Antibody Fv substitutions against a bacterial surface-adhesin protein E-like domain

The site on this bacterial surface-adhesin protein E-like domain-containing protein posed a mixed chemical problem. Nonpolar side chains lay among hydroxyl groups and carboxylates, so a binder had to cover hydrophobic surface while compensating polar groups for the water they lost. All structures and effects described here are computed predictions and may not reflect real binding.

Target sequence: MKKVLVSLILAFILNSGQQVFAVNWVHVGTSESGNVNYLDLDSVEHDGDYAYSWYKVIIKDPDNELKQNGADSIKAKLVFNCSNRTYKLIKSISYDSQGRVILEAEDTEGFESITPNTTPERIFNRICTNQENTS

Starting Fv: VH: EVQLVESGGGLVQPKGSLKLSCAASGFTLFIFSMNWVRQAPGKGLEWVARIYYYFSDYVTYYADSVKDRFTISRDDSQSMLYLQMNNLKTEDTAMYYCVRNRFRYWGQGTSVTVSS VL: DIQMTQSPASLSASVGETVTITCRASGNINNKLAWFQQKQGKSPQLLVYNANNLADGVPSRFSGSGSGTQYSLKINSLQPEDFGSYYCQHSDVSSVTFGGGTKLEIK

In silico complex, binder last:
């Protein structure tokens, strides 16, 4: 009886491979302050000239005001206009170390130009052009 | 409705200090870069300082005329922007505006007079 | 550091006229240029952003143009409410520069 139960538990552990499908965050930059930026490649959606994606920031800088107010991470949704090289932050949500929401905001301002050699440009090149391994 | 309301201006002597406040409402300050812009009486607009939101980082920038004397700061939980002004000079006399990124939304200004 | 040279410094015109205000940058600013209107005793108001995009609620008689180092604001068929001061602005991540301004007065 007990040995059969152990065999069933081992079979359940071996079937945990489904956990591998849960996350596809790709590193896209680290700020001068050490904060780490990831892109969710599985979140990328296209609608005509527009491309949407989620990104995540891990806040490492202890002097960061959001960190001092209890935030450990941010998730944010971007939209890019691939035809004219502009982008907009749609929504941003800050989280504490336990994954609880601290602040959230929606940007109601218009699109802004993408500055060369920045994280927005790296994301733009990955999701708006047929360069790299994301096509 | 987005609103920005400055306060804390007044009359101050040279070498004095003053702290300006800007109360933001109608939006969550957290993701928005913010600026201070000033206008001396009868003069043009002069940018003073920016606290720039860049992917969770807040980076501060200053005009050369105020660098090392002024400090921009924010409190996102209270929806406040601040300008600490130290070692004030007569040329700092101006109306001071709180301005959201992209410069679409401006406060009404708070007046600072630096005079003996 | 980008310097913004705005001209003319003052301009007199009549209602119904068309006027043009120019702004020259000391280097290429890649259309990162805005125009503002300020009426006496009021806060500035955004007219144009990214060189040629009209801000919401701004009348279509206003238009921005230019590229590189040379930019213009055009006001067709001036109305009484258009008199006041106008400023161009370059904004980058690390700095913001306003032109010296143009005072537009009734002739």
């Amino acid at each position: 009886m007990k040995k059969v139960l152990v065999s069933l538990i081992l079979a359940f552990i071996l079937n945990s491979g489904q956990q591998v499908f849960a996350v596809n965050w790709v590193h896209v930059g680290t700020s001068e302050s050490g904060n780490v930026n990831y892109l969710d490649l599985d979140s990328v959606e296209h609608d005509g000239d527009y491309a949407y994606s989620w990104y995540k920031v891990i806040i490492k800088d202890p002097d960061n005001e959001l960190k001092q107010n209890g935030a450990d991470s941010i998730k944010a949704k971007l939209v890019f206009n691939c035809s004219n090289r502009t982008y907009k932050l749609i929504k941003s949500i800050s989280y504490d170390s336990q994954g609880r929401v601290i602040l959230e905001a929606e940007d109601t301002e218009g699109f802004e130009s993408i500055t060369p050699n920045t994280t927005p440009e790296r994301i733009f090149n990955r999701i708006c052009t047929n360069q790299e391994n994301t096509s | 409705e987005v609103q920005l309301v400055e306060s804390g201006g007044g009359l101050v002597q040279p070498k004095g200090s003053l702290k300006l406040s800007c109360a933001a409402s109608g939006f969550t300050l957290f993701i928005f870069s913010m600026n201070w812009v000033r206008q001396a009486p009868g003069k043009g607009l002069e940018w003073v300082a920016r606290i720039y939101y860049y992917f969770s980082d807040y980076v501060t920038y200053y005009a050369d005329s105020v660098k090392d004397r002024f400090t921009i700061s924010r409190d996102d939980s209270q929806s406040m922007l601040y300008l600490q002004m130290n070692n004030l000079k007569t040329e700092d006399t101006a109306m001071y505006y709180c301005v959201r990124n992209r410069f679409r939304y401006w406060g009404q200004g708070t007046s600072v007079t630096v005079s003996s | 550091d980008i310097q913004m040279t705005q001209s003319p410094a003052s301009l007199s015109a009549s209602v119904g006229e068309t006027v043009t205000i120019t702004c020259r940058a000391s280097g290429n600013i890649n259309n990162k240029l805005a125009w503002f209107q300020q009426k006496q005793g009021k806060s500035p108001q955004l007219l144009v952003y990214n060189a040629n995009n009209l801000a919401d609620g701004v009348p279509s008689r206003f238009s921005g143009s230019g590229s590189g180092t040379q930019y213009s604001l055009k006001i067709n068929s001036l109305q009484p409410e258009d008199f006041g001061s106008y400023y161009c602005q370059h904004s980058d991540v690390s700095s913001v520069t306003f032109g010296g301004g143009t005072k537009l007065e009734i002739k």

Numbering is sequential along each chain. Binder residues are marked HC (heavy chain) or LC (light chain), and unmarked residues belong to the target.

In step 1, HC N101H left predicted binding essentially unchanged, and the start remained the running best. In CDR-H3, histidine rested against Glu109, which asparagine had only grazed, but neighboring HC Arg100 stopped packing there. The gain and loss may have offset each other.

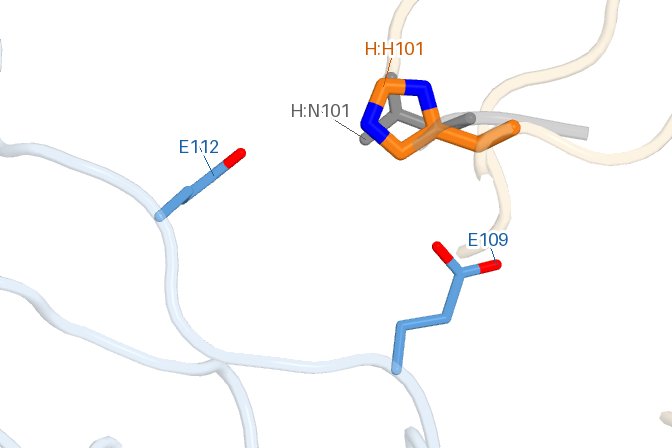
HC N101H near target Glu109 and Glu112, with the old side chain gray, the new one orange and target residues blue. The close-ups each come from a single predicted structure, whose polar contacts are dashed; the text counts only contacts that most of the models share.

Step 2, HC F30L with F32Y, scored far below the running best and was discarded. In CDR-H1, HC Phe30 had covered a patch including Leu66, Leu103 and Ala105, while HC Phe32 lay against Asp107. The variant could not be placed reliably on the target, so its contacts offered no explanation.

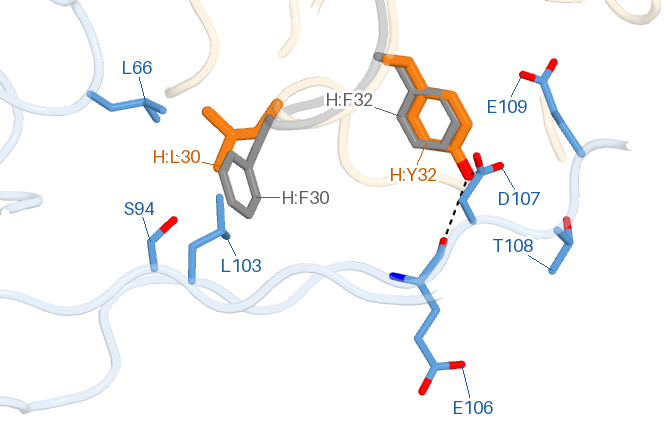
HC F30L and F32Y with target Leu66, Leu103, Asp107 and Glu109.

Predicted affinity increased with HC D57E in step 3, which became the running best. This CDR-H2 carboxylate hydrogen-bonded to Ser31, Ser33 and Asn35 both before and after. Its extra methylene may have let nearby residues settle, as HC Phe30 reached Ile74 and HC Tyr54 gained a hydrogen bond to Thr118.

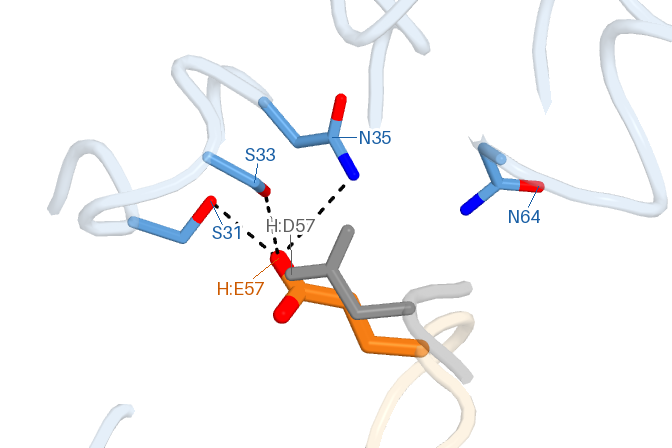
HC D57E with target Ser31, Ser33, Asn35 and Asn64.

In step 4, HC F32Y with F55P was disfavored by the calculation and dropped. Either ring at HC 32 touched Glu109. In CDR-H2, proline kept HC Phe55's contact with target Tyr55 and added Ala76, but lost Leu78, Tyr87, Thr119 and Pro120. Reduced nonpolar burial plausibly contributed, although the pairing obscured its share.

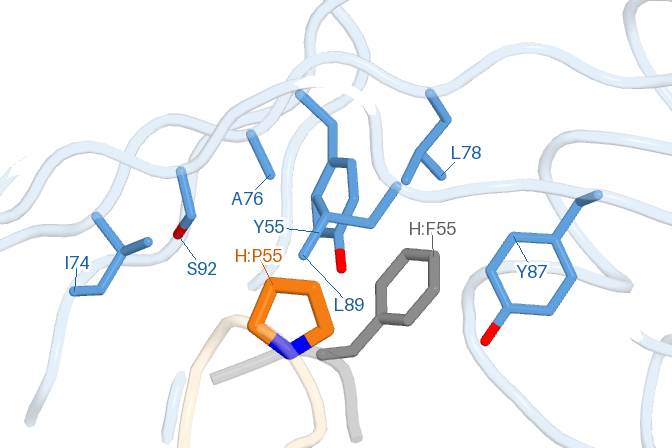
HC F55P with target Tyr55, Ala76, Leu78 and Tyr87.

Step 5 combined HC Y54F with LC N31G; predicted binding was reduced, and neither was kept. Without its hydroxyl, HC 54 lost the hydrogen bond to Thr118, along with packing against Tyr87 and Pro120. LC 31 made no persistent contact in either form, leaving the heavy-chain substitution the likelier cause.

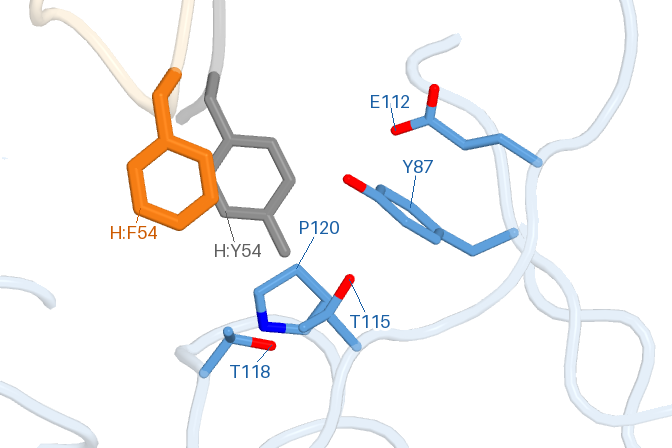
HC Y54F with target Tyr87, Thr118 and Pro120.

HC F32Y alone, in step 6, was predicted to bind worse and was set aside. Tyrosine retained Glu109, touched Asp107 and hydrogen-bonded to the Glu106 backbone, while HC Phe30 lost Ile93. These mostly added contacts did not explain the decline.

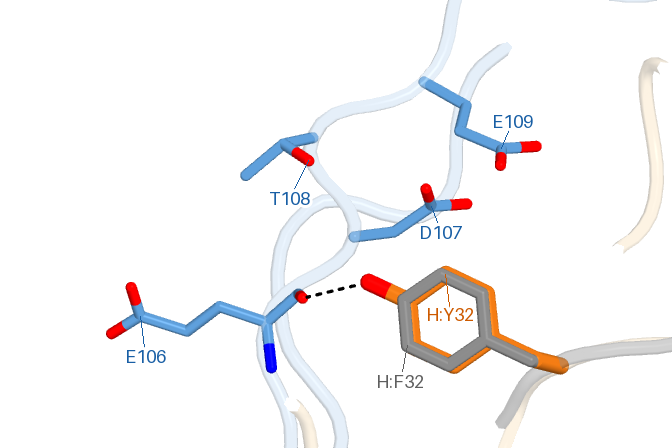
HC F32Y with target Glu106, Asp107 and Glu109.

Step 7, HC Y52E with Y53H, scored far above the running best and replaced it. HC 52 exchanged a hydrogen bond to Glu112 for one to Thr115. Histidine at HC 53 preserved the Leu89 contact and hydrogen-bonded to Tyr87 and Glu112, as suits a compact ring able to both donate and accept. The Fv shifted, bringing HC Tyr54 to Ile74 and Ser92. The gain may have reflected this whole rearrangement and could not be assigned to either substitution.

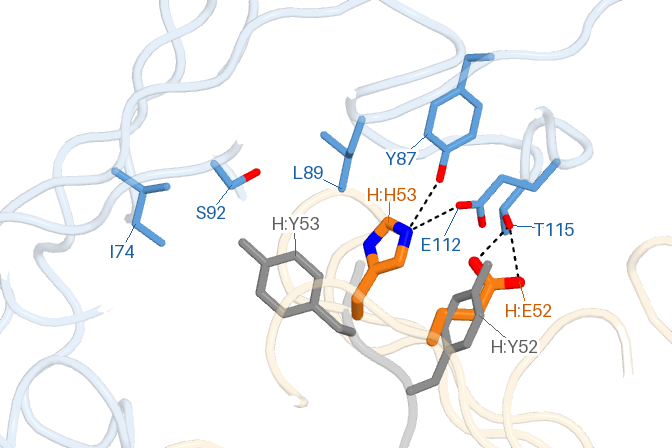
HC Y52E and Y53H with target Tyr87, Leu89, Glu112 and Thr115.

With HC F55Y in step 8, predicted affinity decreased sharply, so phenylalanine stayed. It had occupied a largely hydrophobic pocket formed by target Tyr55, Leu78, Tyr87, Leu89, Thr119, Pro120 and Ile123. Tyrosine instead lay toward Ile74 and Ala76 and hydrogen-bonded to Ser92, suggesting that the pocket accommodated a hydroxyl poorly.

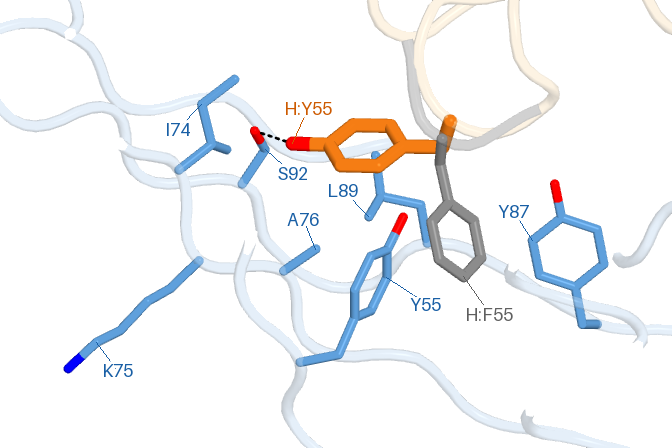
HC F55Y with target Tyr55, Ile74, Ala76, Leu89 and Ser92.

In step 9, HC F30H with E52K was strongly disfavored and not retained. Histidine lost Glu104 and Ala105, though it touched Leu66 and hydrogen-bonded to Ser92. Lysine traded Thr115 for a salt bridge with Glu112. A more polar ring on a partly nonpolar patch, or disturbance of CDR-H2, may have outweighed the new charge pair.

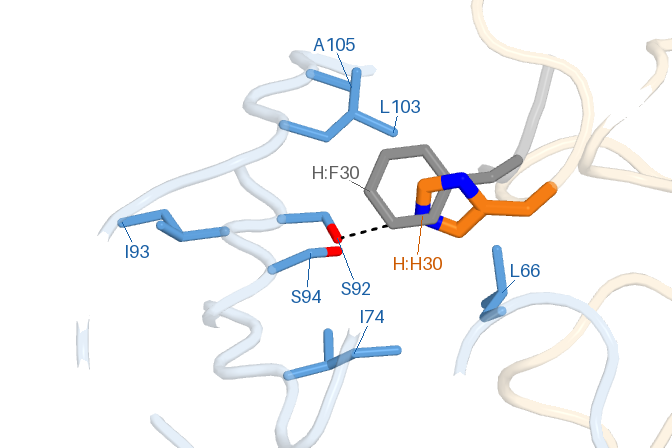
HC F30H with target Leu66, Ser92, Leu103 and Ala105.

Step 10 introduced HC F32L and N101R; predicted binding was improved, and both were carried forward. The old side chains had only skimmed the target. Leucine now lay against Glu109, while arginine formed salt bridges with Asp107 and Glu112 and hydrogen bonds to the Glu109 and Gly110 backbone. A long cationic side chain suited this acidic loop, although its contribution was not isolated.

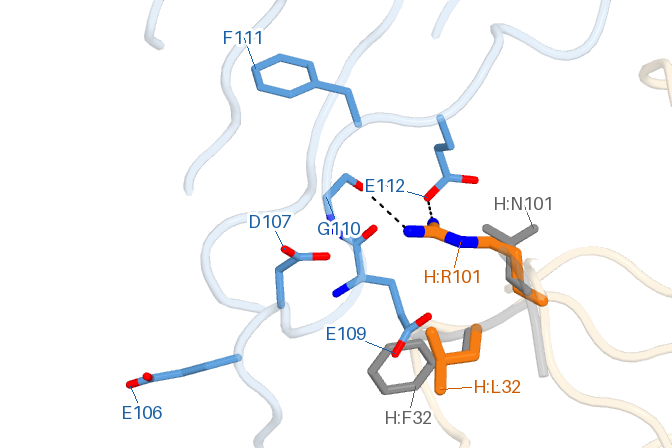
HC F32L and N101R with target Asp107, Glu109, Gly110 and Glu112.

HC F55L, in step 11, scored below the running best and was discarded. Leucine kept most of the pocket contacts but no longer reached Ile123. Hydrophobicity alone apparently did not replace the reach and flat face of phenylalanine.

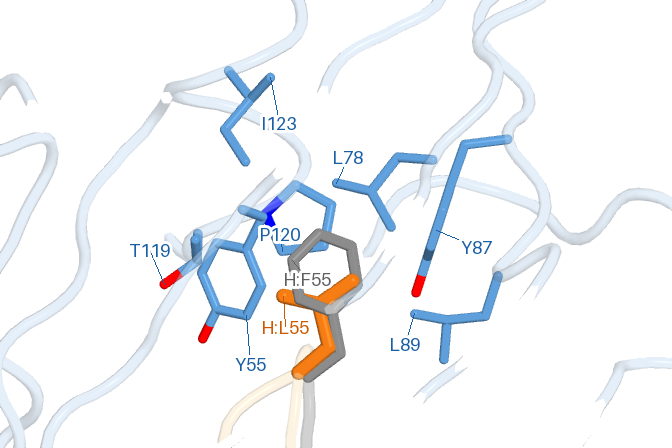
HC F55L with target Tyr55, Leu78, Tyr87 and Ile123.

Step 12, HC V59Y with R100K, was predicted to bind much worse and was dropped. HC Val59 had touched Thr115, and HC Arg100 had formed a salt bridge with Glu109. No dependable arrangement of the complex emerged, leaving the cause unresolved.

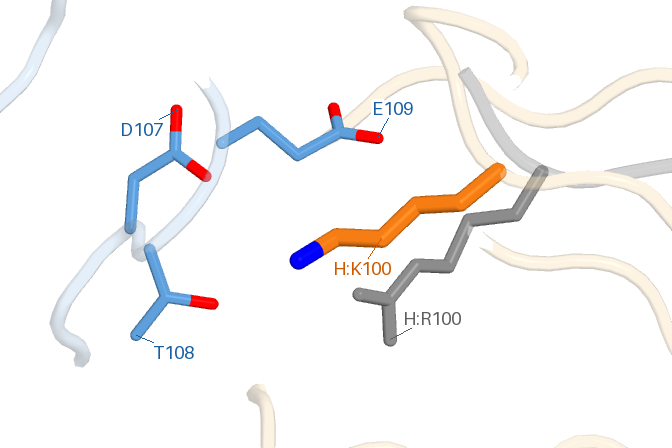
HC R100K with target Asp107, Thr108 and Glu109.

In step 13, HC F30L with F55W greatly reduced predicted binding, and neither was kept. Leucine lost Ile74 and Ser92 while gaining Ala105. Tryptophan gained Ala76 but lost Tyr87, Thr119 and Ile123, and HC His53 stopped packing against Tyr87 and Glu112. The indole may have been too bulky, though either substitution could have been costly.

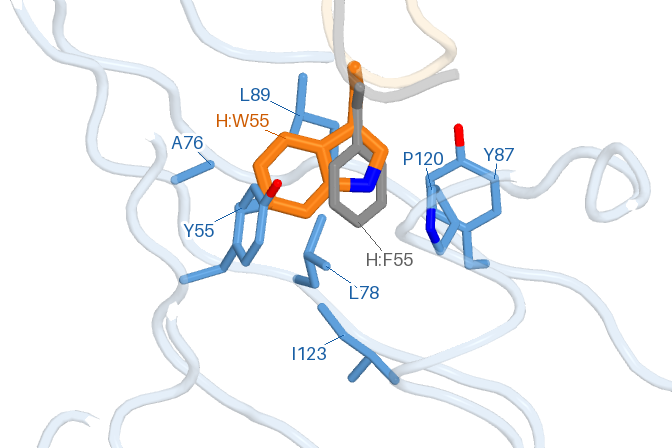
HC F55W with target Tyr55, Ala76, Leu78, Tyr87 and Ile123.

Step 14 paired the reversion HC R101N with R102G and scored far below the running best, which stood. Asparagine held only a hydrogen bond to the Gly110 backbone, without the salt bridges. Glycine lost HC Arg102's hydrogen bonds to the Glu109 and Phe111 backbone. Removing both charges probably left the acidic loop poorly complemented.

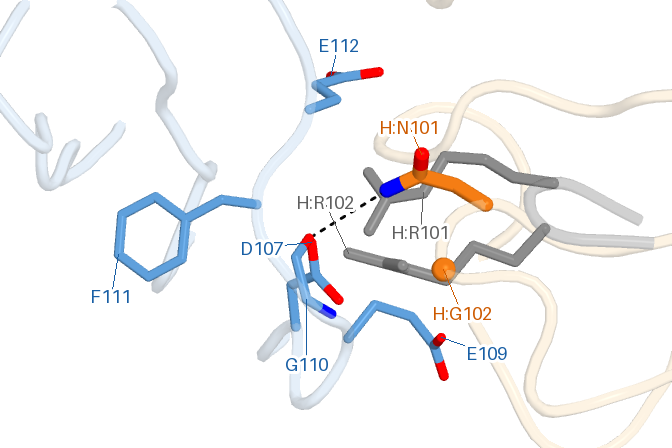
HC R101N and R102G with target Asp107, Glu109, Phe111 and Glu112.

For HC S56G with R102K in step 15, predicted affinity decreased steeply, and the pair was rejected. Glycine gave up serine's hydrogen bond to Tyr87, and its backbone bonded to Asn35 and Asn64. Lysine stayed with Glu109 but lost Phe111. The Fv moved, and HC His53 also lost its bond to Tyr87. Disruption of these polar contacts may have mattered despite the conserved charge.

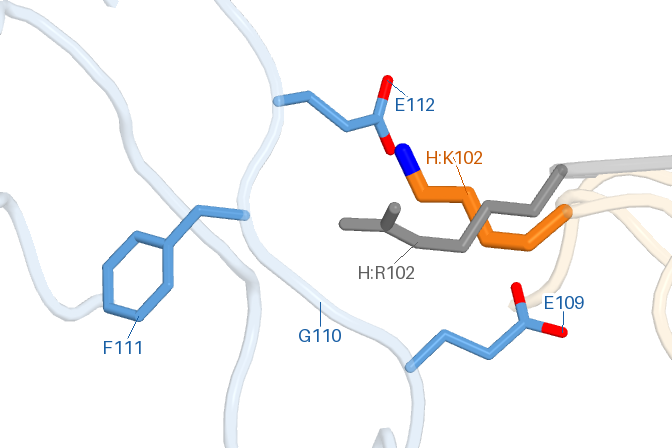
HC R102K with target Glu109, Gly110, Phe111 and Glu112.

In step 16, the reversion HC L32F with F55W was strongly disfavored by the calculation and discarded. HC 32 touched Glu109 either way. Tryptophan moved toward Val57 and Ala76, abandoning Leu78, Tyr87, Thr119, Pro120 and Ile123, again consistent with an oversized ring.

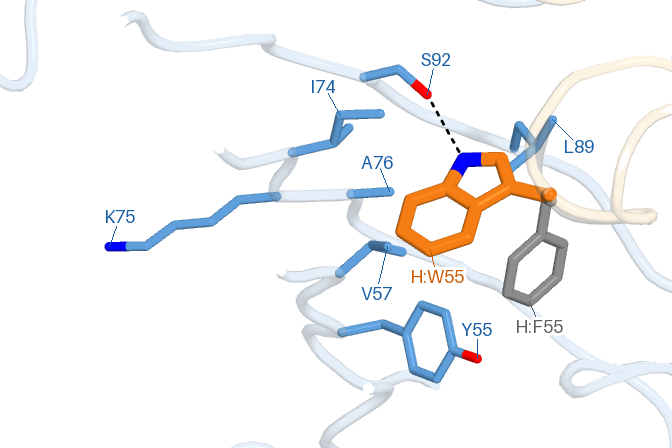
HC F55W with target Tyr55, Val57, Ala76 and Leu89.

The best design overall came from step 10. It carried HC F32L, Y52E, Y53H, D57E and N101R, had a confidently modelled interface, and was predicted to bind far better than the start.

Final Fv: VH: EVQLVESGGGLVQPKGSLKLSCAASGFTLFILSMNWVRQAPGKGLEWVARIEHYFSEYVTYYADSVKDRFTISRDDSQSMLYLQMNNLKTEDTAMYYCVRRRFRYWGQGTSVTVSS VL: DIQMTQSPASLSASVGETVTITCRASGNINNKLAWFQQKQGKSPQLLVYNANNLADGVPSRFSGSGSGTQYSLKINSLQPEDFGSYYCQHSDVSSVTFGGGTKLEIK

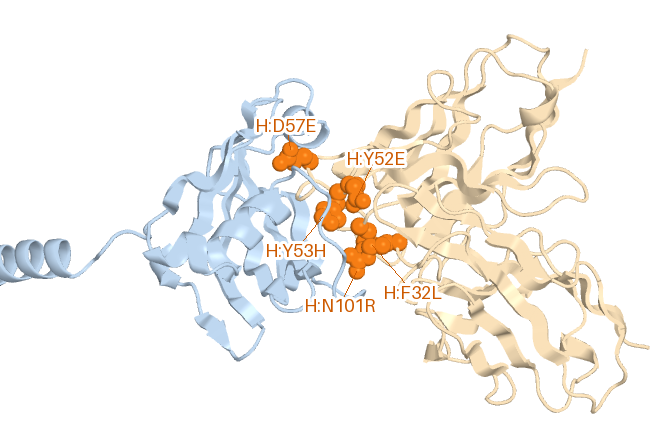
The final complex, with the target pale blue, the binder pale orange and side chains that differ from the start as orange spheres.

Overall, the predictions favored a heavy-chain interface joining a hydrophobic anchor to a cationic loop. The clearest preference was for phenylalanine at HC 55, in the pocket around Leu78, Tyr87 and Ile123. Around it, the favored design used hydrogen-bonding side chains: HC His53 and HC Ser56 at Tyr87, HC Tyr54 at Ser92, and HC Glu57, which ended up bonded to Thr119 and paired with Arg122. HC Glu52 arrived only alongside HC His53 and sat near the like-charged Glu112, so its own value remained uncertain. Arginines at HC 100 to 102 matched the acidic loop from Asp107 to Glu112, with HC Leu32 beside them and HC Phe30 covering Leu66 and Leu103, although this support came from paired substitutions. The predictions argued against tyrosine at HC 32 and a smaller or hydroxylated residue at HC 55. Less directly, they disfavored tryptophan at HC 55, replacing HC Phe30, removing the hydroxyls at HC 54 and 56, and exchanging the CDR-H3 arginines, even for lysine.